# Redesigning a minibinder against an SCP2 domain-containing protein

The target was the SCP2 domain-containing protein from a Thermoleophilaceae bacterium.

Target sequence: MNEGAASEAREAPAAPTAESGRRADQLMDVLENFLAAACQADERLARRLCVADTVWTTYLTDADQAFTIYLDRFPIEFRRDEDPSAEVKVYGSVADNIDAWTGRNFLGLAIANGTVTYEGPVRKVLRVVPMFRPLGRHGDFRTLVQRSSAS

Starting binder sequence: SEEFIKKIVKKLIKDAIKKLKEHGIDFDSDKPTKRQKTILKLVAVEELFAKIEDDDLQIELFKKLVR

Predicted starting complex, target first:
Amino acid sequence: MNEGAASEAREAPAAPTAESGRRADQLMDVLENFLAAACQADERLARRLCVADTVWTTYLTDADQAFTIYLDRFPIEFRRDEDPSAEVKVYGSVADNIDAWTGRNFLGLAIANGTVTYEGPVRKVLRVVPMFRPLGRHGDFRTLVQRSSAS
Amino acid sequence: SEEFIKKIVKKLIKDAIKKLKEHGIDFDSDKPTKRQKTILKLVAVEELFAKIEDDDLQIELFKKLVR
């Protein structure tokens, strides 16, 4: 969402904004709640996610925030911070992350286009991909996308 | 059967190549780079999980795609 306000792209697009921060918090809330609910009430799903067996940090580049998902343990842990030792690191905007996690865009396409970048072993990146499908079908995620999608 | 699984894997890869082309990303199938192979596998795995709902079949296909 560009903006109604000033109308012109100003220095705000280069730095974190209150809007990108709110969207980052919303994304992290939905992810954390989904993972906690899976571990508490859908153990088969949670253990299927743990097949990834890795630690994944996402850097939300337009919000100056990061989160880490510990898929190497059960119950799955979620932390609203980077882990510098994370085996897989993924870099992208909040909007690109919402699109990938909801299935509105394939992560592989975003990587191919250069809008998302990653660090880590290829096999570990591939192991996390199955995780996206159940999240993208989760009703809370779809509502998040609809409410925050711009325009 | 093993032939059935191989046919599905080939179709998933073909579908992934087509999706990449539709998004302006055309790979030389004779000499793909390491990065291109990675991207193709990732898109093919995403196609698998978007299209196949049977858990056992998903796992079997996943193993073939990522071997």

Every structure and every verdict on binding below came from computation, not from experimental measurement.

## Design 1: L42Y, I59D, F62W

With L42Y, I59D and F62W, the binder was predicted to bind worse than the starting design, which remained the current lead. Leu42, in the binder's second helix, had nestled against target Leu107, Gly108, Leu126 and Val129. The larger tyrosine lay toward Arg123, Leu126 and Arg127 instead. In the third helix, Trp62 exchanged the phenylalanine's partners, target Arg127 and Pro130, for Val51 and Met131. Binder Asp59 gained salt bridges to target Arg44 and Arg48, but these apparently could not make up for the rearranged hydrophobic packing.

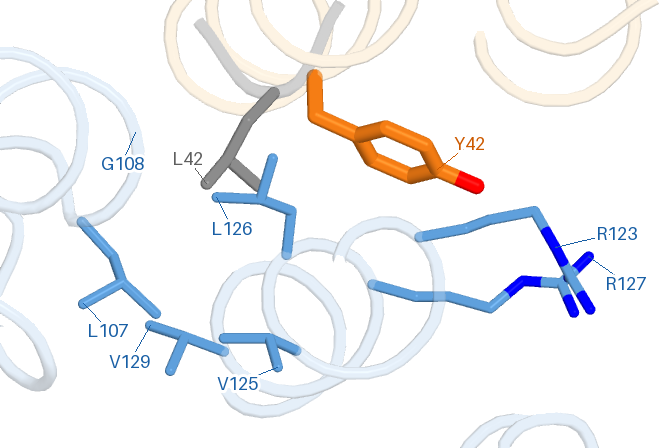
L42Y among target residues including Leu107, Gly108, Arg123 and Leu126, with the old side chain gray, the new one orange and the target's residues blue. Here and below, any dashes link polar atoms that lie close in one sampled model; the text goes by what most predictions agree on, which may be fewer bonds.

## Design 2: I39F, L42I

Combining I39F and L42I in the second helix gave a far poorer predicted binder, and neither replacement was kept. Phe39 met target Ile111 and Ala112, as isoleucine had, while Ile42 held Gly108 and Leu126 but gave up Leu107 and Val129. Binder Arg35 also lost its hydrogen bond to the backbone of target Ile111. The bulky ring may have crowded this stretch, although the two replacements were not separated here.

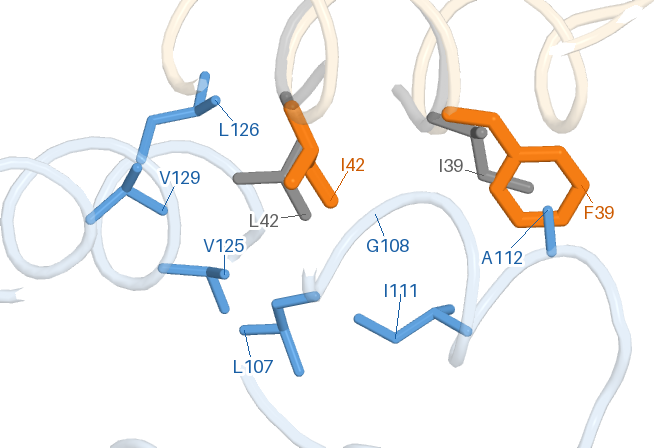
L42I and I39F with target Gly108, Ile111, Ala112, Leu126 and their neighbours.

## Design 3: I25H, T38D

The design carrying I25H and T38D was predicted to bind far better and became the current lead. In the loop after the binder's first helix, His25 preserved the isoleucine's contact with target Ala112 and added a hydrogen bond to Asn113. Histidine offers both a flat surface and polar nitrogens, which suits an alanine beside an amide.

In the second helix, Asp38 rested against target Val122, like the threonine before it. Further along, binder Leu42 picked up target Val122 and Val125, and binder Val45 reached Leu126, suggesting that the helix had settled differently. Either replacement, or both, could have produced the gain.

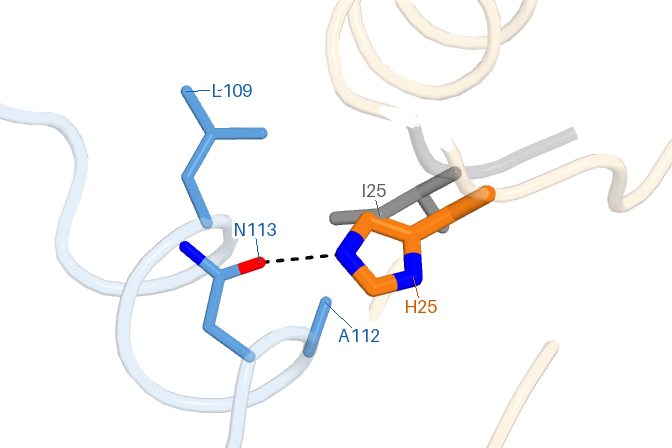
I25H beside target Leu109, Ala112 and Asn113.

## Design 4: R35P, V43L, F49L

Together, R35P, V43L and F49L were predicted to be damaging, so the current lead stood. All three lay in the binder's second helix. Leu43 added target Leu109 to the valine's contacts with Phe106 and Gly108, and Leu49 stayed against Pro130 and Arg133 while its backbone bonded to Arg137. Pro35, however, could not donate the arginine's hydrogen bond to the target Ile111 backbone, and binder Leu20 came away from Leu109. Those losses plausibly outweighed the additions.

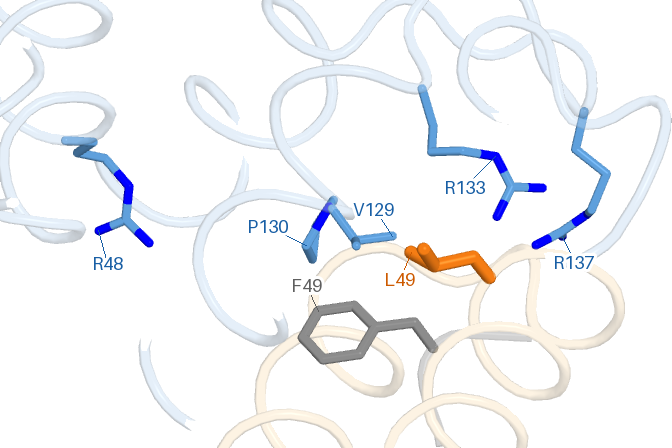
F49L with target residues including Pro130, Arg133 and Arg137.

## Design 5: H23N, L42I

H23N and L42I were predicted to be tolerated, leaving binding about the same, and the current lead was retained. Asn23, in the binder's first helix, touched target Leu109 as histidine had. Ile42 reproduced the leucine's contacts with target Gly108, Val122, Val125 and Leu126, so this hydrophobic patch seemed to accept either isomer. That made Phe39 the likelier source of trouble in design 2, though the surrounding sequence had since changed.

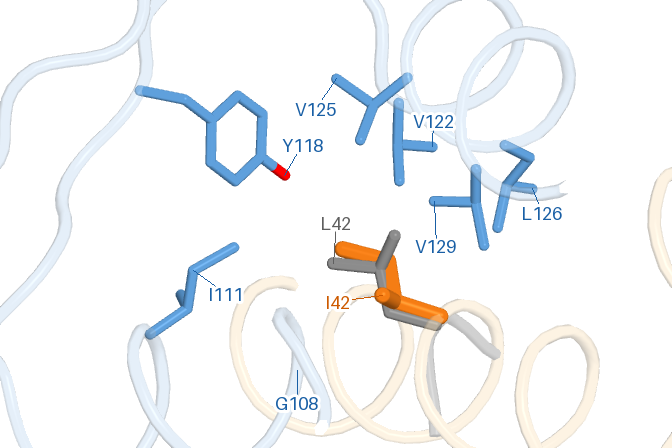
L42I among target residues including Gly108, Val122, Val125 and Leu126.

## Design 6: L42I, E47I, I59Q

The combination of L42I, E47I and I59Q was predicted to be advantageous, and all three joined His25 and Asp38 in the current lead. Binder Ile42 again kept the leucine's partners. Ile47, also in the second helix, lay against target Phe106 as glutamate had, but offered the ring a wholly nonpolar side chain. In the third helix, Gln59 just grazed target Arg48, where isoleucine had made no lasting contact. A better match to Phe106 was a reasonable explanation, but E47I was never tested alone.

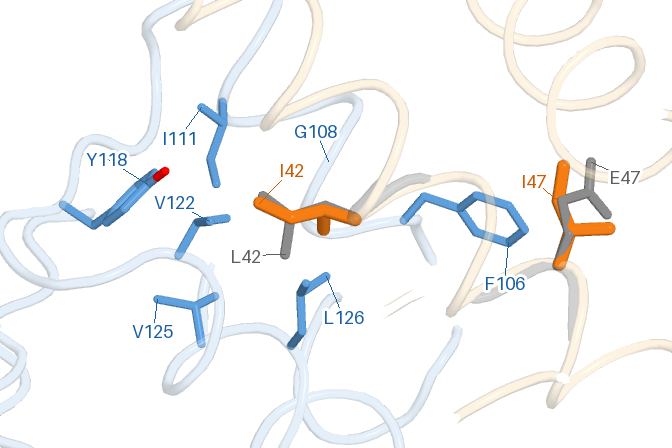
L42I and E47I with target Phe106, Gly108, Val122, Leu126 and nearby residues.

## Design 7: L20F, D38A

Introducing L20F and D38A made a much poorer predicted binder, which was discarded. Leu20, in the binder's first helix, had leaned on target Leu109, whereas phenylalanine contacted Ala112 instead. Ala38 still reached target Val122 but lacked the aspartate's carboxylate. Weaker coverage of Leu109, or the loss of a negative charge facing an arginine-bearing target helix, might have accounted for the drop.

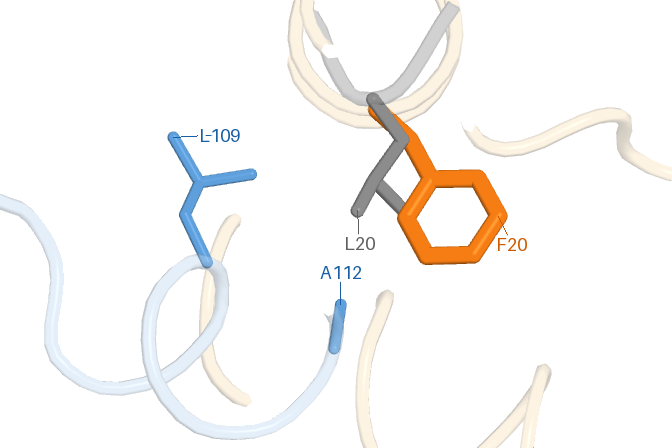
L20F next to target Leu109 and Ala112.

## Design 8: R35Y, E46Q, F49M

With R35Y, E46Q and F49M in its second helix, the binder was predicted to bind far worse than the current lead. The contacts did not explain this. Tyr35 still bonded to the target Ile111 backbone, Met49 still met Pro130, and Gln46 kept the glutamate's hydrogen bonds to the backbone of Leu107 and Gly108. One possibility was charge: those target residues begin a helix, where exposed backbone NH groups generally favor a carboxylate over a neutral amide.

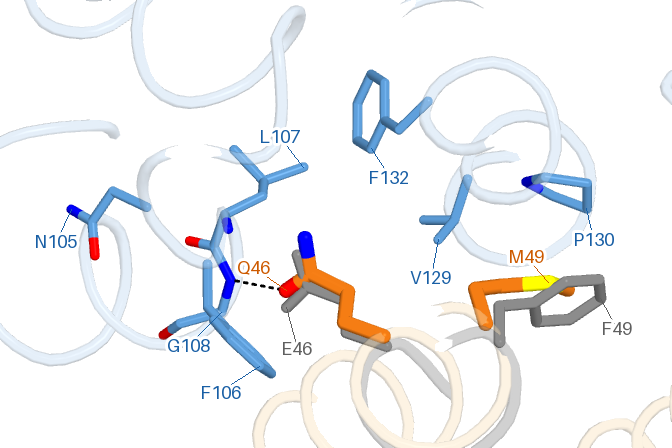
E46Q and F49M with target residues including Phe106, Leu107, Gly108 and Pro130.

## Design 9: H23L, F49K, F62K

The replacements H23L, F49K and F62K were predicted to be damaging as a set and were dropped. Binder Leu23 maintained the contact with target Leu109, and Lys49 kept Pro130 while adding Arg133. In the third helix, Phe62 had spread across target Leu126, Arg127 and Pro130, but lysine only brushed Pro130. Losing that aromatic cover probably mattered, although binder His25 also lost its packing against target Asn113.

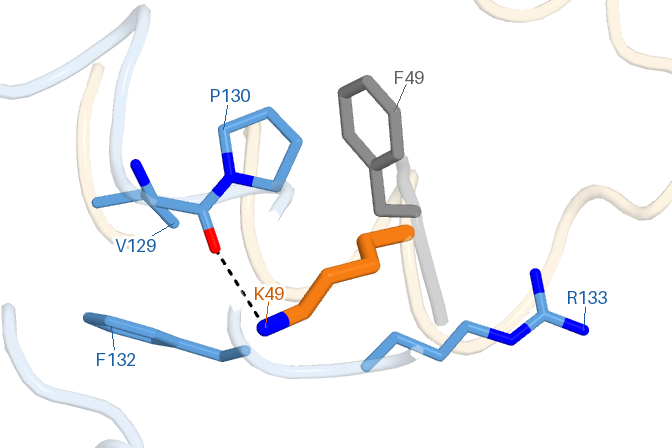
F49K near target Val129, Pro130, Phe132 and Arg133.

## Design 10: E53D, V66I

After E53D and V66I, predicted binding was essentially unchanged, and the current lead stayed. In the loop before the binder's third helix, Glu53 had lacked a steady partner, while the shorter aspartate formed salt bridges with target Arg133 and Arg137. Ile66 sat on target Leu126 just as valine had, and binder Phe62 lost touch with Arg127. Exposed ion pairs often barely repay the cost of displacing water, which may be why these brought no net benefit.

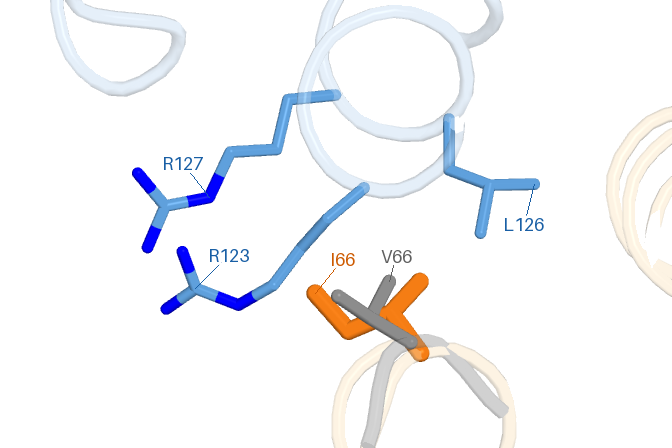
V66I alongside target Arg123, Leu126 and Arg127.

## Design 11: H25I, F49Y, A50E

H25I, F49Y and A50E were predicted to be tolerated, with no clear gain, and were not adopted. Restoring isoleucine at binder position 25 removed the hydrogen bond to target Asn113 but preserved packing against it and Ala112. In the second helix, Tyr49 remained on target Pro130, and Glu50 reached Phe106, whereas alanine had only skimmed Arg133. The His25 hydrogen bond therefore looked dispensable here, unless the other replacements compensated, which cautioned against crediting it with the gain in design 3.

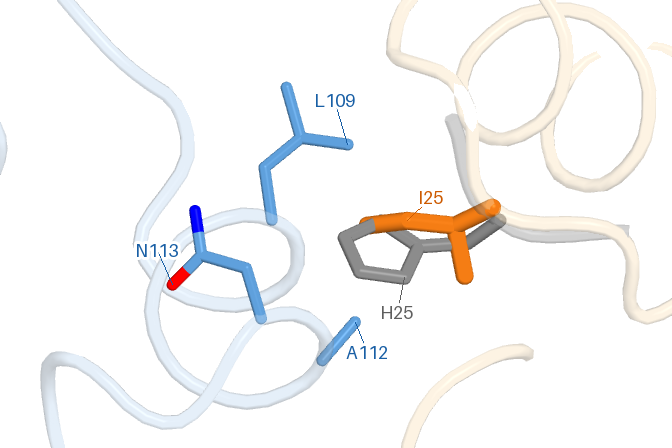
H25I with target Leu109, Ala112 and Asn113, the old binder superimposed on the new pose.

## Design 12: I39M, K41Y

Pairing I39M with K41Y yielded a poorer predicted binder than the current lead. Both second-helix positions kept their partners, Met39 against target Ile111 and Ala112 and Tyr41 against Leu126, so the contacts offered no clear cause. Along with design 2, the result hinted that binder position 39 preferred the compact, branched shape of isoleucine.

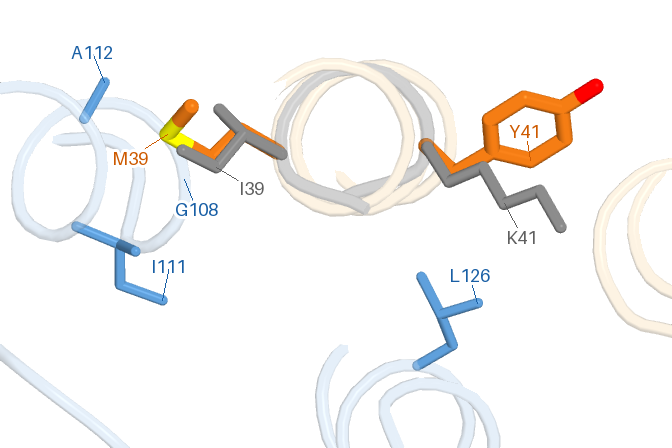
I39M and K41Y with target Gly108, Ile111, Ala112 and Leu126.

## Design 13: D38E, E46L

D38E with E46L was predicted to be severely damaging, and the pair was rejected. Binder Glu38 kept target Val122 and gained a hydrogen bond to Tyr118. Leu46, having no polar side-chain atoms, forfeited the glutamate's bonds to the target Leu107 and Gly108 backbone and lay against Asn105, Val129 and Phe132 instead. Lys19 and Leu20 in the binder's first helix also lost their hold on the target. As in design 8, the likeliest reading was that Glu46 served as an anchor, though neither design isolated it.

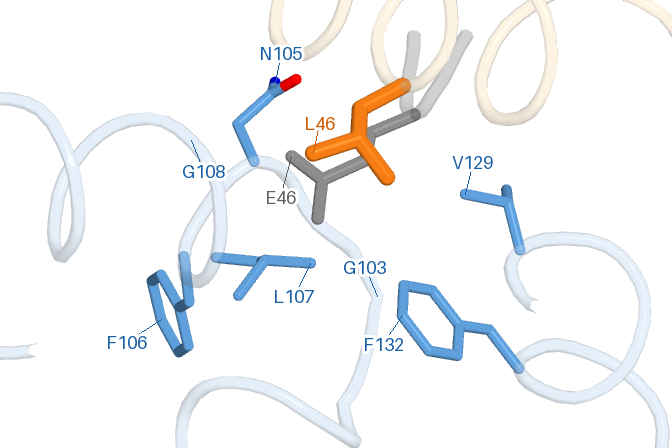
E46L amid target residues including Asn105, Leu107, Gly108, Val129 and Phe132.

## Design 14: F49M, A50Q

The binder bearing F49M and A50Q was predicted to bind about as well as the current lead, and did not displace it. Met49 took over the phenylalanine's contact with target Pro130. Gln50 extended to target Phe106, much as glutamate had in design 11, again without evident benefit. Since methionine seemed acceptable at position 49, the large loss in design 8 more probably came from R35Y or E46Q.

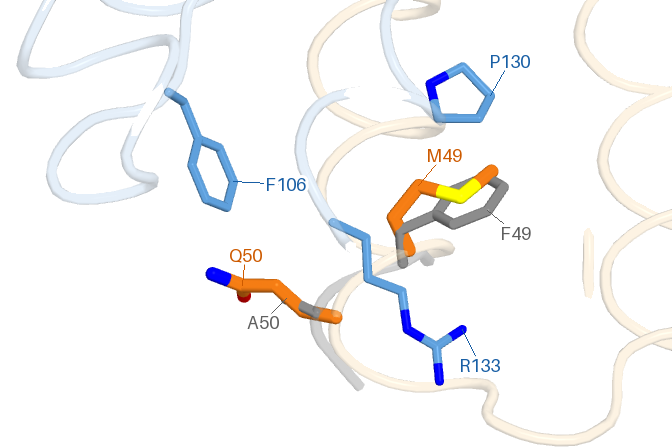
F49M and A50Q near target Phe106, Pro130 and Arg133.

## Design 15: L20E, D55I

L20E and D55I produced a far poorer predicted binder and were not carried forward. The complex could not be modelled reliably, so only the old contacts offered guidance. Binder Leu20 had covered target Leu109, and Asp55, in the third helix, had formed salt bridges with target Arg44 and Arg48. One replacement put a charge in place of a hydrophobic contact and the other did the reverse, so either could have undone the interface.

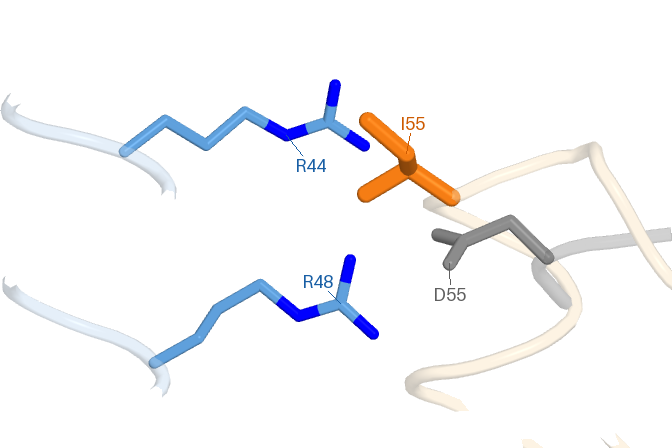
D55I with target Arg44 and Arg48, the variant superimposed on the earlier design's pose.

## Design 16: L20I, I39V

With L20I and I39V, the design was predicted to bind worse, leaving the current lead in place. Binder Ile20 made only glancing contact with target Leu109, where leucine had rested firmly. Val39, one carbon smaller than isoleucine, kept target Ala112 but no longer reached Ile111. Binder Val43 picked up Leu109, apparently too little to offset the thinner packing from these conservative replacements.

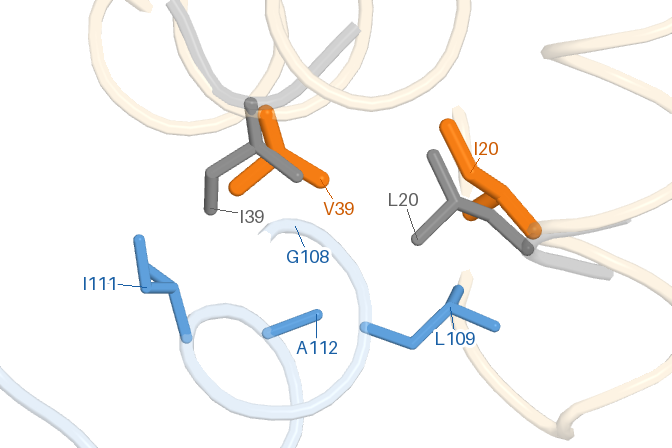
I39V and L20I beside target Gly108, Leu109, Ile111 and Ala112.

## Design 17: H25S, I47F, F49L

Taken together, H25S, I47F and F49L were predicted to be damaging, and none was retained. Binder Phe47 stayed on target Phe106, and Leu49 touched Val129 as well as Pro130. The small Ser25, however, lost target Asn113 and scarcely reached Ala112, while binder Lys19 parted from Phe106. Given that isoleucine had been tolerated at position 25, enough bulk to cover this spot may have mattered more than polarity.

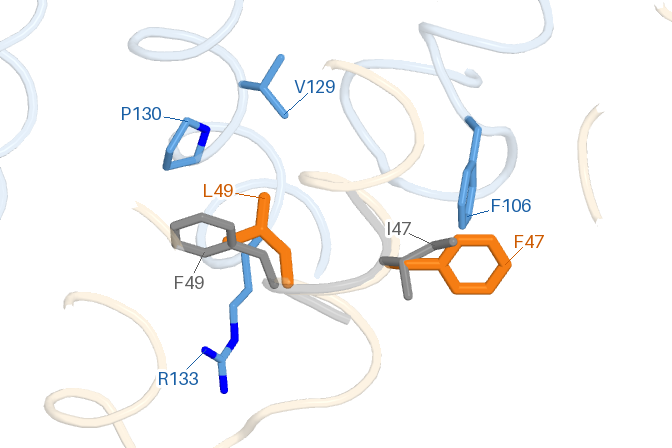
F49L and I47F with target Phe106, Val129, Pro130 and Arg133.

## Design 18: H23L, D38M, F62Y

The design with H23L, D38M and F62Y was predicted to bind worse than the current lead. Binder Leu23 and Met38 preserved the contacts with target Leu109 and Val122, respectively. Tyr62 sat only loosely over target Leu126, Arg127 and Pro130, perhaps because its hydroxyl fitted poorly there. As in design 9, which shared H23L, binder His25 lost its packing against target Asn113, so position 62 could not take the blame alone.

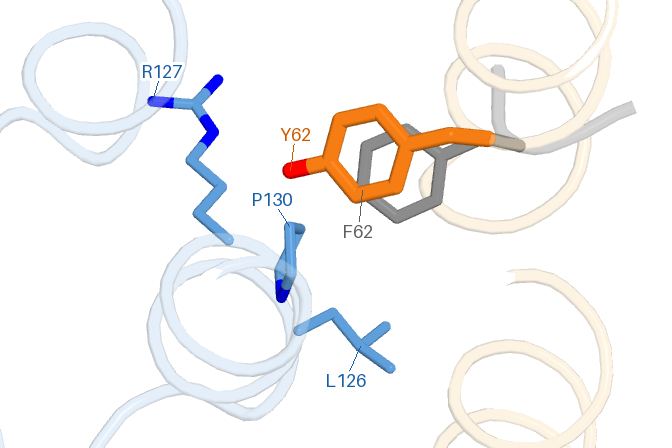
F62Y beside target Leu126, Arg127 and Pro130.

## The final design and what the target favored

Design 6 was the best overall. It carried I25H, T38D, L42I, E47I and I59Q, had a confidently modelled interface, and was predicted to bind far better than the start.

Final binder sequence: SEEFIKKIVKKLIKDAIKKLKEHGHDFDSDKPTKRQKDILKIVAVEILFAKIEDDDLQQELFKKLVR

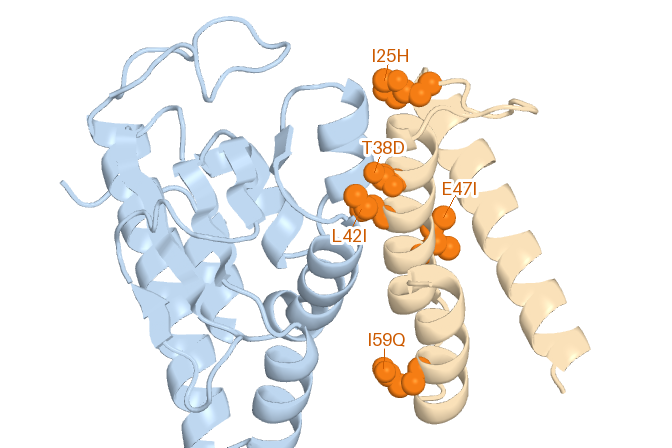
The whole final complex, with the target pale blue, the binder pale orange and the side chains that differ from the start as orange spheres.

The predictions favored an interface built around the binder's second helix, although every preference was inferred from replacements made in combination. They favored glutamate at position 46 for the backbone of target Leu107 and Gly108, isoleucine at 39 for Ile111 and Ala112, and leucine or isoleucine at 42 for Val122, Val125 and Leu126. The best design also placed Ile47 against target Phe106, Asp38 beside Val122 and Arg35 at the Ile111 backbone.

On the flanks, the predictions favored binder Leu20 on target Leu109, histidine or isoleucine at 25 over Ala112 and Asn113, Phe62 across Leu126, Arg127 and Pro130, and an acidic Asp55 facing Arg44 and Arg48. Binder position 49 accepted phenylalanine, tyrosine or methionine against target Pro130, while extra contacts from positions 50 and 53 brought no evident gain.

The predictions argued against removing the binder's carboxylates at 38, 46 and 55, putting aromatic rings at 20, 39 or 42, trimming 25 or 39, and replacing Leu20 or Phe62 even with close relatives.